Reading a Binding Site through Single and Paired Edits: A Minibinder on an AraC Effector-Binding Domain

On one helix of the target, a tyrosine offers a broad aromatic face beside a glycine and a proline, a surface where a binder's own rings can settle. The target is the AraC effector-binding domain-containing protein from Methylosinus; domains of this family typically sense small molecules for bacterial gene regulators. The binder is a 77-residue minibinder. Structures and binding effects here are computed, not measured; plausible as they are, they remain predictions.

Target sequence: MNVEIIEQAAIRAHALAHEGAVATIPETWARLWRWHERAGLAGSPLCPIGVSYDDPEAECGFRYYAGLFFPAGFEGAGDLRILDIPGGRYASYRHVGPYSDIAGAFQNLYGEWLPSSGHEPDDRPALEIYRNTPCDTPAERLVTDLLVPVREG
Starting binder sequence: SMKSFHEILKEFVKDQPDIDVDADNEGFSNEDIREALAERPGVLKEFREWLKRHGYSKRKQKQLIMYLRFVVRDPPQ

Modelled complex:
Amino acid sequence: MNVEIIEQAAIRAHALAHEGAVATIPETWARLWRWHERAGLAGSPLCPIGVSYDDPEAECGFRYYAGLFFPAGFEGAGDLRILDIPGGRYASYRHVGPYSDIAGAFQNLYGEWLPSSGHEPDDRPALEIYRNTPCDTPAERLVTDLLVPVREG
Amino acid sequence: SMKSFHEILKEFVKDQPDIDVDADNEGFSNEDIREALAERPGVLKEFREWLKRHGYSKRKQKQLIMYLRFVVRDPPQ
Repeated sequence: MNVEIIEQAAIRAHALAHEGAVATIPETWARLWRWHERAGLAGSPLCPIGVSYDDPEAECGFRYYAGLFFPAGFEGAGDLRILDIPGGRYASYRHVGPYSDIAGAFQNLYGEWLPSSGHEPDDRPALEIYRNTPCDTPAERLVTDLLVPVREG
Repeated sequence: SMKSFHEILKEFVKDQPDIDVDADNEGFSNEDIREALAERPGVLKEFREWLKRHGYSKRKQKQLIMYLRFVVRDPPQ
């Protein structure tokens, strides 16, 4: 697996907080897409971002946000939370292929690559940055950047 | 020689008295683990407590919790 160490800029996302077990995260994404459809922002460029926090104090022991970044700026009225994602040093893996394989790629990042890399994870969130979507891209050409926060060495 | 995160997770599954699976099977995969654990409401909290009892550092606990999250997570829509 080809992993690069990058400096990622801070990201302001507009997001829904996930409630419930990890397994129901896809329902939160479905709610976000229904919000987007109702908001009338079709044609405005966007970048979906999944945001994973470790949170032992949370009800299910984690926090997750399904978010949208708007590169041209966001002007709409929002039911969505503003989420300021810190910039900094990340281990980045570019996944090319179907979304069904993303969980396996993260498993390899955390279970295989990170333990042998000499890098240590940071308390900042892990990110899933969707560079394109199935709206106009076949599954085998989907690009998703998987970012694990790492400490300054 | 070092335990992989997959092997650690298999040990966690074996220690759960209410899970009736053959976790010693050499072919017991992360998909089998997902099937055993994905619908347990407190699975992440249970795993964190199990890791503490087994002497894993706080840093390794965080890494293993993230690993389990991506084992039990359905793919995005």

The tyrosine is target Y110, and in the starting design it meets binder F5, M66, Y67 and F70. Binder helix 4 supplies most of the remaining interface. Its R69 lies over target S52 and F62, while K62 and R59 form salt bridges with target D123 and E120. From helix 3, binder L44 packs on target F62, K45 reaches the loop at A58 to G61, and R48 pairs with target D54. Each variant below is compared with the current lead, the best design so far, and its edits carry forward only if it is predicted to be better.

1. The first variant is I65V/V72L, both in binder helix 4. I65 makes only slight contact with target D54, and V72 packs on target V22. If I65V/V72L is tested, it should come out far behind the current lead, so the prediction leaves the starting design in place. V65 still sits lightly near D54, now also near G61, and L72 still packs on V22. Elsewhere, binder R69 loses its hydrogen bond to the backbone of target Y53. That loss may contribute, but the contacts do not explain so large a drop.

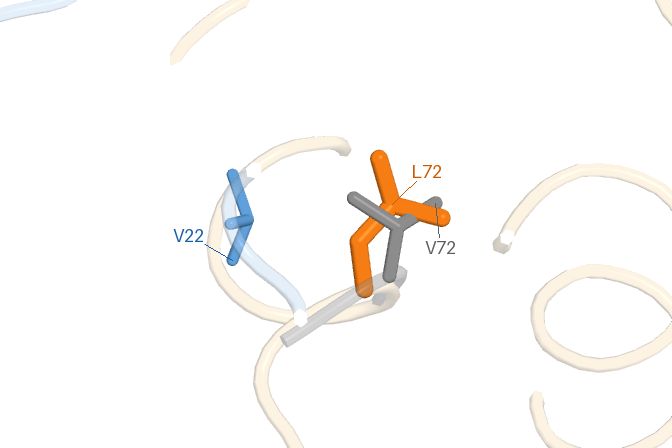
Close-up of V72L in the binder, with the old side chain in gray, the new one in orange and target residue V22 in blue. These views use one predicted model apiece and draw its polar contacts as dashes; a bond that most other predictions lack is treated as absent in the text.

2. The next variant is A38G/R69F. A38, in a binder loop, sits at the edge of target A23. R69, in helix 4, packs on target S52 and F62 and hydrogen-bonds to the backbone of Y53 and R63. The predicted affinity conferred by A38G/R69F exceeds that of the current lead, and the variant becomes the new lead. F69 gives up those hydrogen bonds but packs on V22, I25, S52 and F62, while binder I65 and M66 gain contact with D54. A likely reason is that a nonpolar ring suits this largely nonpolar patch better than a charge, though A38G is not tested separately.

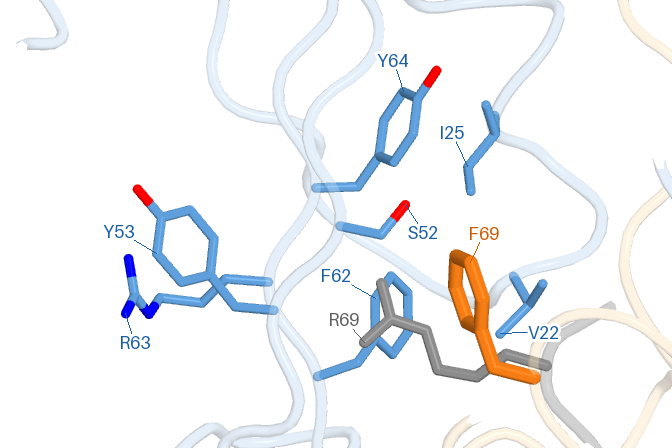
Close-up of R69F in the binder, with target residues V22, I25, S52, Y53, F62, R63 and Y64.

3. K45Q/R48W alters two positive residues of helix 3. K45 hydrogen-bonds to the backbone of target A58 and packs on G61; R48 forms a salt bridge with D54 and packs on P56. Following K45Q/R48W, the target is predicted to be bound worse than by the current lead, which stays. Q45 loses the hydrogen bond and only grazes G61 and F62. W48 packs on D55, P56 and G61, and binder K62 takes up a salt bridge with D54. Perhaps the nonpolar tryptophan is a poor neighbor for this acidic stretch.

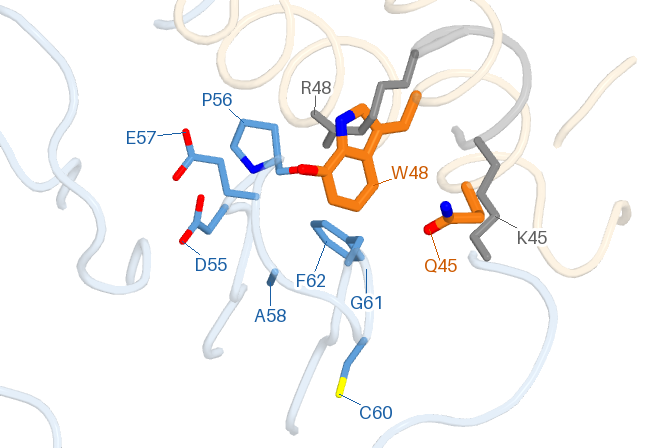
Close-up of K45Q and R48W in the binder, with target residues D55, P56, E57, A58, C60, G61 and F62.

4. Q63A/F69L shortens two helix 4 side chains. Q63 packs on target L114 and P121, and F69 on V22, I25, S52 and F62. The Q63A/F69L change seems to do nothing to predicted affinity, coming out about level, and the current lead is kept. A63 makes only slight contacts, and L69 packs on F62 alone. Binder K62, however, gains a salt bridge with D54 and packing on D122 and D123. Those gains may offset the lost packing, and leucine at least remains nonpolar.

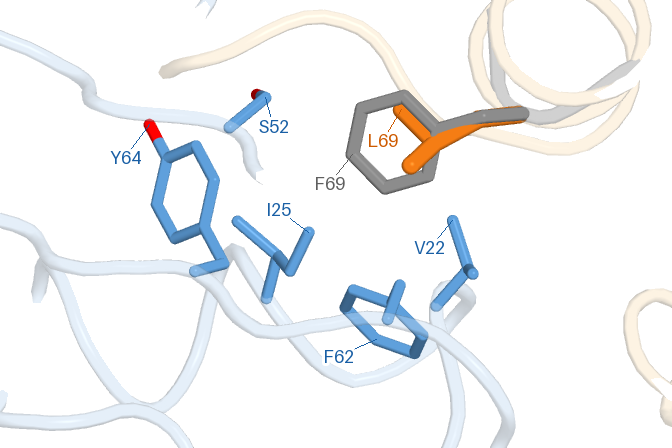
Close-up of F69L in the binder, with target residues V22, I25, S52, F62 and Y64.

5. I65L/V71L makes two conservative changes in helix 4. In the current lead, I65 packs on target D54 and V71 on Q107. I65L/V71L in the binder is expected to lower affinity for the target by a large margin, so neither edit carries forward. L65 has no lasting target contact, whereas L71 still packs on Q107. Nearby, binder F70 gains contact with A126 but loses its backbone hydrogen bond to Q107. That lost bond is a possible cause, with the share of each edit unknown.

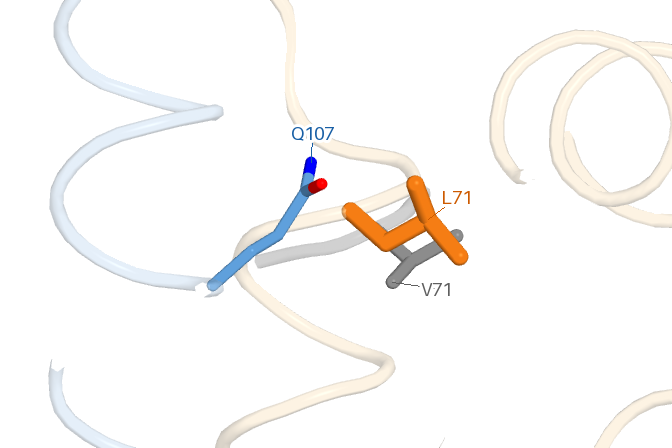
Close-up of V71L in the binder, with target residue Q107.

6. L44Y/R48I returns to helix 3. L44 packs on target F62; R48 forms the salt bridge with D54 and packs on P56. If L44Y/R48I is tested, it should come out far behind the current lead, which by this prediction remains. Y44 reaches more of the target, packing on V22, C60, G61 and F62, while I48 keeps only P56. Binder K62 now pairs with D54, but K45 loses its packing on G61. Isoleucine's lack of charge beside D54 may matter, though the pair cannot be separated.

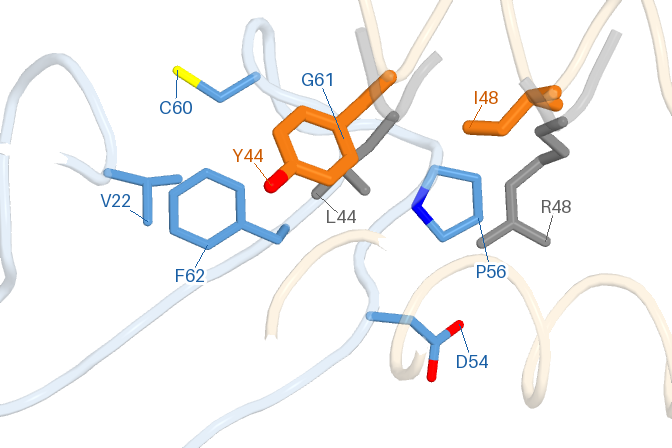
Close-up of L44Y and R48I in the binder, with target residues V22, D54, P56, C60, G61 and F62.

7. N30H/Y67Q edits two neighbors of target Q107. N30, in helix 2, hydrogen-bonds to Q107; Y67, in helix 4, packs on Q107, Y110 and G111. The predicted affinity conferred by N30H/Y67Q trails that of the current lead, which stays. H30 only skims Q107. Q67 hydrogen-bonds to Q107 through both side chain and backbone and still packs on Y110, but binder F5 moves to Q107 and leaves Y110, G111 and P115. The loss of aromatic packing probably outweighs the new polar contacts.

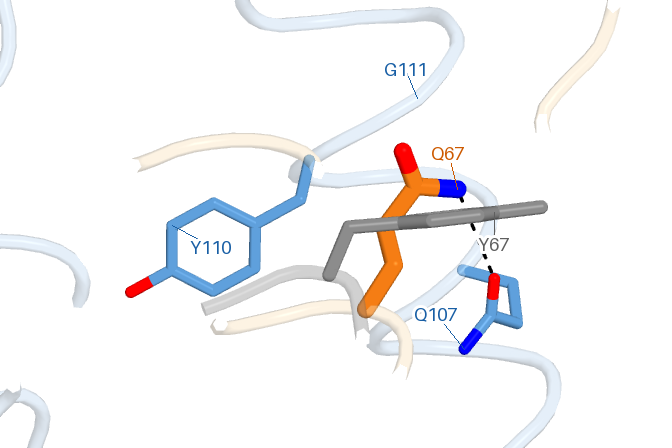
Close-up of Y67Q in the binder, with target residues Q107, Y110 and G111.

8. R59K/V72I keeps the character of both helix 4 residues. R59 packs on target E120 and forms a salt bridge with it, while lying close to the like-charged target R151; V72 packs on V22. Following R59K/V72I, the target is predicted to be bound worse than by the current lead, so the lead is unchanged. K59 keeps both contacts with E120, and I72 still packs on V22. Farther off, binder K45 loses its hydrogen bond to A58 and its packing on G61. The edited positions themselves offer no clear explanation.

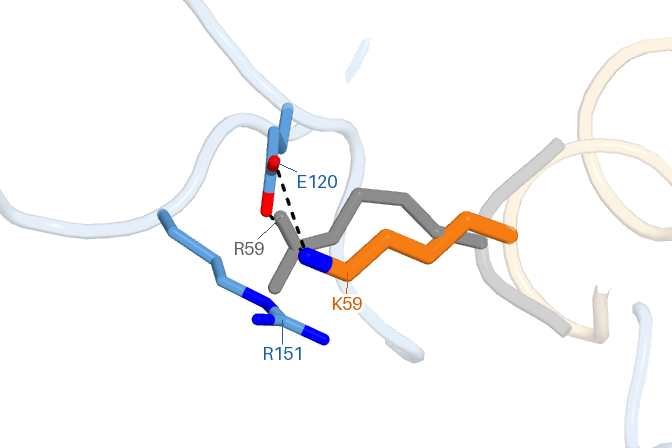
Close-up of R59K in the binder, with target residues E120 and R151.

9. F5L/K62E changes a ring in helix 1 and a charge in helix 4. F5 packs on target Y110, G111 and P115; K62 packs on P121 and forms a salt bridge with D123. The F5L/K62E change seems to hurt predicted binding, and the current lead is retained. L5 keeps only G111, and E62 has just a slight contact with D54. Binder Q63 gains a hydrogen bond to the backbone of Y110 but leaves P121. Placing a negative glutamate near acidic D54 and D123 is a likely part of the problem.

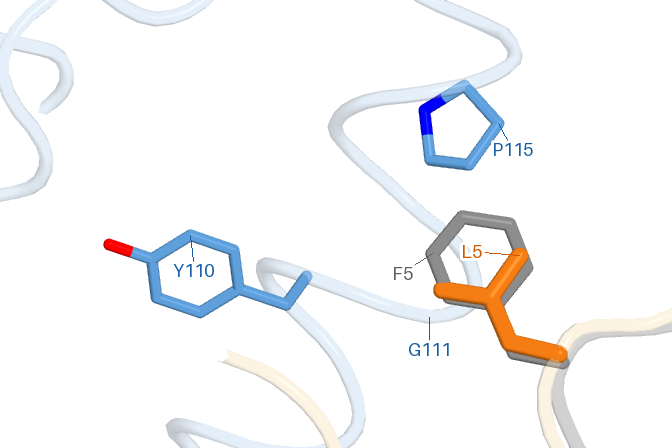
Close-up of F5L in the binder, with target residues Y110, G111 and P115.

10. P41V/F69Y pairs a loop edit with another at position 69. P41 lightly touches target A21 and C60, and F69 packs on V22, I25, S52 and F62. P41V/F69Y in the binder is expected to leave affinity for the target about where it was, so the current lead stands. V41 packs on A21. Y69 keeps all four contacts and adds a hydrogen bond to S52, while binder M66 loses its own contact with S52. Tyrosine probably holds level because it preserves the aromatic ring.

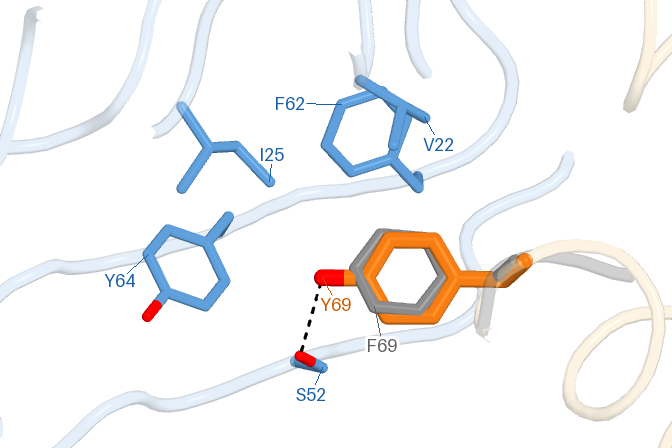
Close-up of F69Y in the binder, with target residues V22, I25, S52, F62 and Y64.

11. L44E/Q77E adds two negative charges. L44 packs on target F62, and Q77, the last binder residue, lies loosely near Y99. If L44E/Q77E is tested, it should come out far behind the current lead, which this prediction leaves unchanged. E44 still packs on F62, E77 has no lasting contact, and binder M66 and F69 pick up Y53 and Y64. A charged side chain against nonpolar F62 is a plausible cause, since Q77 contributes little to begin with.

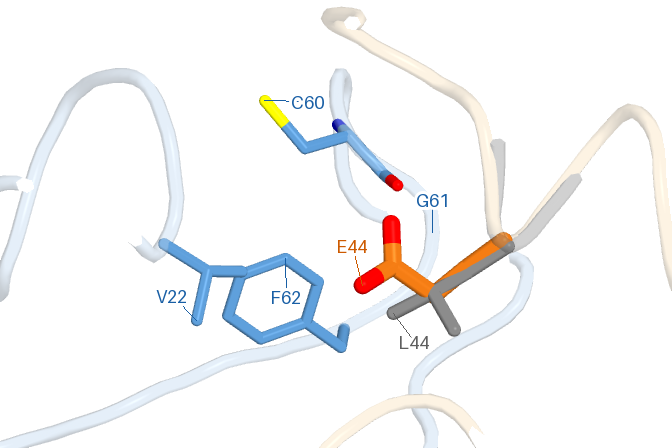
Close-up of L44E in the binder, with target residues V22, C60, G61 and F62.

12. F69W/F70H alters adjacent rings in helix 4. F69 packs on target V22, I25, S52 and F62; F70 packs on F106 and Y110 and makes a backbone hydrogen bond to Q107. The predicted affinity conferred by F69W/F70H trails that of the current lead by a wide margin, and the lead stays. W69 exchanges S52 for Y64, and H70 keeps every contact. Binder R73, however, loses its hydrogen bond to Y64 and its packing on Y64 and I25. This loss may explain part of the drop.

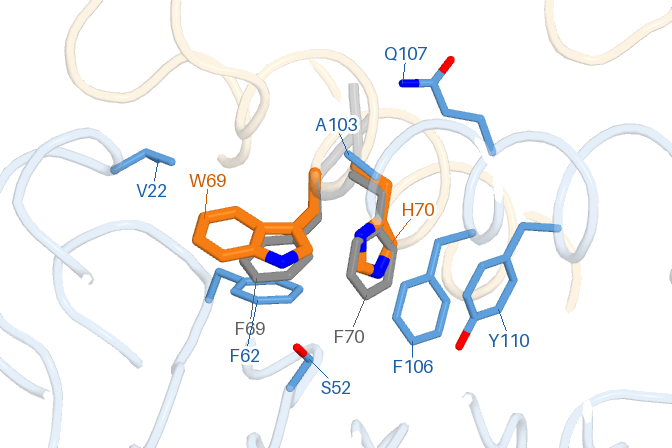
Close-up of F69W and F70H in the binder, with target residues V22, S52, F62, A103, F106, Q107 and Y110.

13. L44Y/M66Y introduces two tyrosines. L44 packs on target F62, and M66 on S52, D54 and Y110. Following L44Y/M66Y, the target is predicted to be bound worse than by the current lead, which is kept. Y44 packs on C60, G61 and F62. Y66 hydrogen-bonds to the backbone of S52 and D54 and packs on six target residues, yet binder F69 loses S52, V72 loses V22 and P76 loses Y99. The bulkier side chains may disturb their neighbors; more contact does not mean better predicted binding.

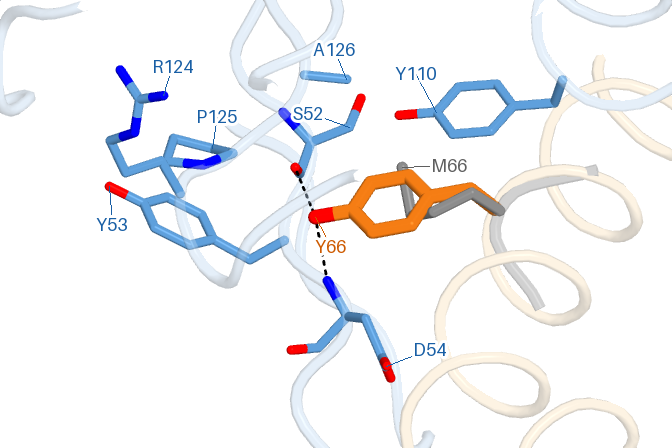
Close-up of M66Y in the binder, with target residues S52, Y53, D54, Y110, R124, P125 and A126.

14. K45R/R59N edits two positive positions. K45 hydrogen-bonds to the backbone of target A58 and packs on G61; R59 packs on E120 and pairs with it, close to target R151. The K45R/R59N change seems to do nothing to predicted affinity, which is about level, and the current lead remains. R45 hydrogen-bonds to the backbone of E59 instead, and N59 only brushes E120 and P121. Arginine probably serves at 45 because it keeps the positive charge.

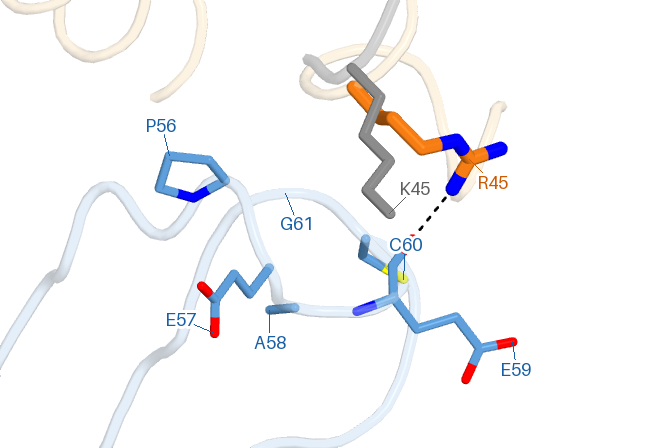
Close-up of K45R in the binder, with target residues P56, E57, A58, E59, C60 and G61.

15. K45W/R48V removes both positive charges from this part of helix 3. K45 hydrogen-bonds to the backbone of target A58 and packs on G61; R48 pairs with D54 and packs on P56. K45W/R48V in the binder is expected to lower affinity for the target by a large margin, so the current lead stays. W45 has only slight contacts from A58 to G61, and V48 has none that last. Binder Y67 also loses Y110. The missing charges beside acidic D54 and E59 are the likeliest reason.

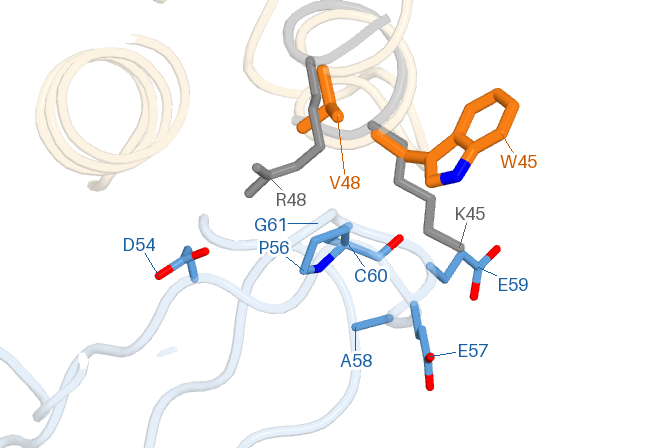
Close-up of K45W and R48V in the binder, with target residues D54, P56, E57, A58, E59, C60 and G61.

16. G42N/Q63M combines a loop edit with one in helix 4. G42 has no lasting target contact, and Q63 packs on target L114 and P121. If G42N/Q63M is tested, it should come out ahead of the current lead, and on that prediction it becomes the new lead. N42 comes lightly near E59 and C60. M63 packs on L114, P115 and P121, and binder R59 gains packing on P121 and a hydrogen bond to the backbone of H119. Methionine's nonpolar side chain probably suits the leucine and prolines, though G42N may also contribute.

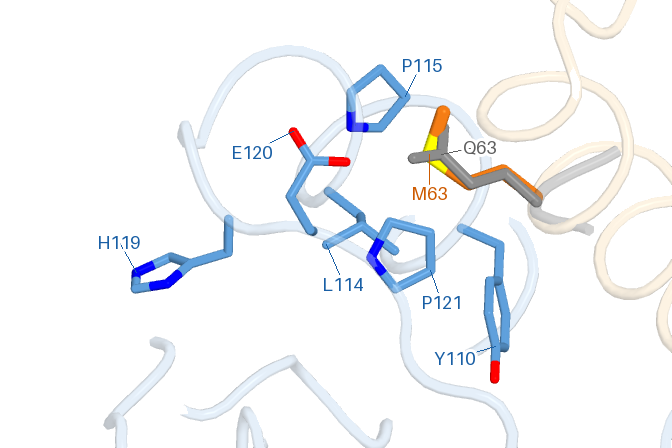
Close-up of Q63M in the binder, with target residues Y110, L114, P115, H119, E120 and P121.

17. R59L/F70I replaces a charge and a ring in helix 4. R59 now hydrogen-bonds to the backbone of target H119, packs on E120 and P121 and pairs with E120; F70 packs on F106 and Y110 and makes its backbone hydrogen bond to Q107. The predicted affinity conferred by R59L/F70I trails that of the current lead, which stays. L59 still packs on E120 and P121. I70 packs on F106, Q107 and Y110 but lacks the backbone hydrogen bond. Losing the aromatic ring at 70 may also count.

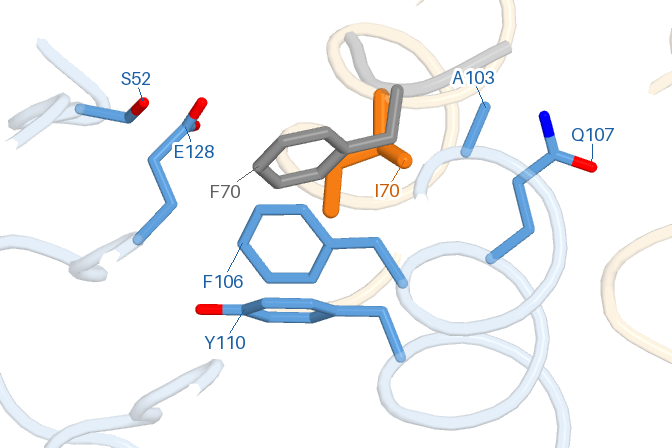
Close-up of F70I in the binder, with target residues S52, A103, F106, Q107, Y110 and E128.

18. R48H/R59P edits two arginines. R48 pairs with target D54, packs on P56 and hydrogen-bonds to the backbone of G61; R59 has the H119, E120 and P121 contacts just described. Following R48H/R59P, the target is predicted to be bound about as well as by the current lead, which is retained. H48 keeps P56 and the G61 hydrogen bond but loses the salt bridge, and P59 keeps only P121. Binder K62 forms a salt bridge with D54, which may make up for the one lost from 48.

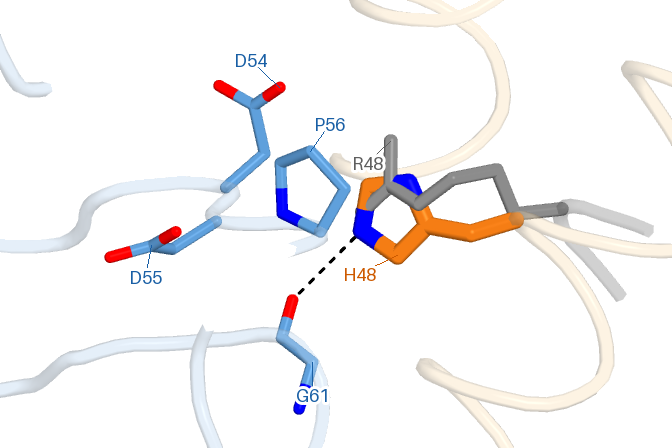
Close-up of R48H in the binder, with target residues D54, D55, P56 and G61.

19. R48K/K62G leaves one charge and removes another. R48 pairs with target D54, packs on P56 and hydrogen-bonds to the backbone of G61; K62 packs on P121 and pairs with D123. The R48K/K62G change seems to hurt predicted binding, and the current lead stays. K48 keeps the salt bridge with D54 but not the other contacts, and G62 has no lasting contact. Binder R59 also loses its hydrogen bond to H119. The missing positive charge at 62 is a likely contributor.

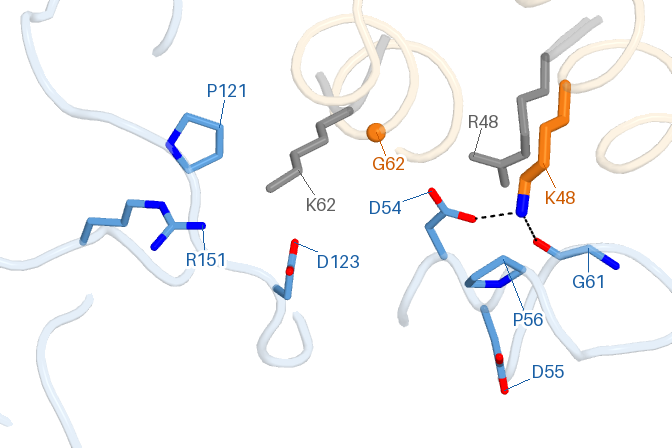
Close-up of R48K and K62G in the binder, with target residues D54, D55, P56, G61, P121, D123 and R151.

The best design overall is therefore the variant from paragraph 16. It carries A38G, R69F, G42N and Q63M, and is predicted to bind far better than the starting design.

Final binder sequence: SMKSFHEILKEFVKDQPDIDVDADNEGFSNEDIREALGERPNVLKEFREWLKRHGYSKRKQKMLIMYLFFVVRDPPQ

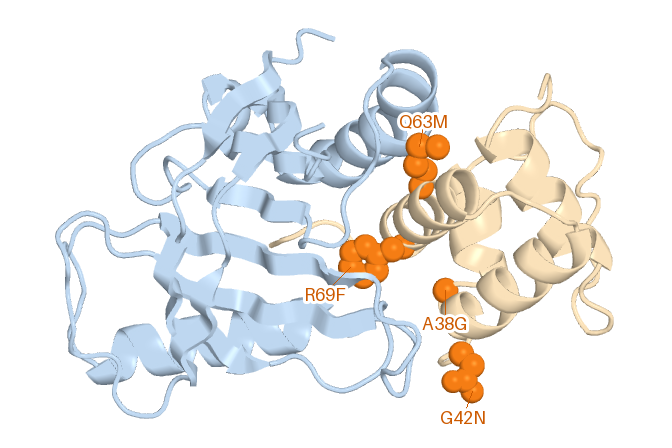
The whole final complex, with the target in pale blue, the binder in pale orange and the side chains that differ from the start as orange spheres.

What does this target want from a binder? The predictions favor a nonpolar side chain at binder 69, over target V22, I25 and F62. Phenylalanine arrives with a gain, and leucine and tyrosine hold level in their pairs; tryptophan falls, but alongside F70H. At 63, methionine appears to suit target L114, P115 and P121, with some credit possibly due to G42N. Aromatic residues look worth keeping at 5, 67 and 70, around Y110, and leucine at 44, against F62, since every replacement tried at these positions falls, always beside a second edit.

Charge matters around the target's acids. Lysine or arginine is favored at 45, and lysine at 62, near D123 and D54. At 48, arginine is the safest choice: histidine holds level, lysine falls together with K62G, and the nonpolar replacements all fall in their pairs. Position 59 is more forgiving, as asparagine and proline there both come in variants that hold level, although those with lysine and leucine do not.

The predictions advise against negative charge at 44 or 62, and against judging a variant by its number of contacts. They also counsel caution with small swaps at 65, 71 and 72, where the variants fall for reasons the contacts leave largely unexplained.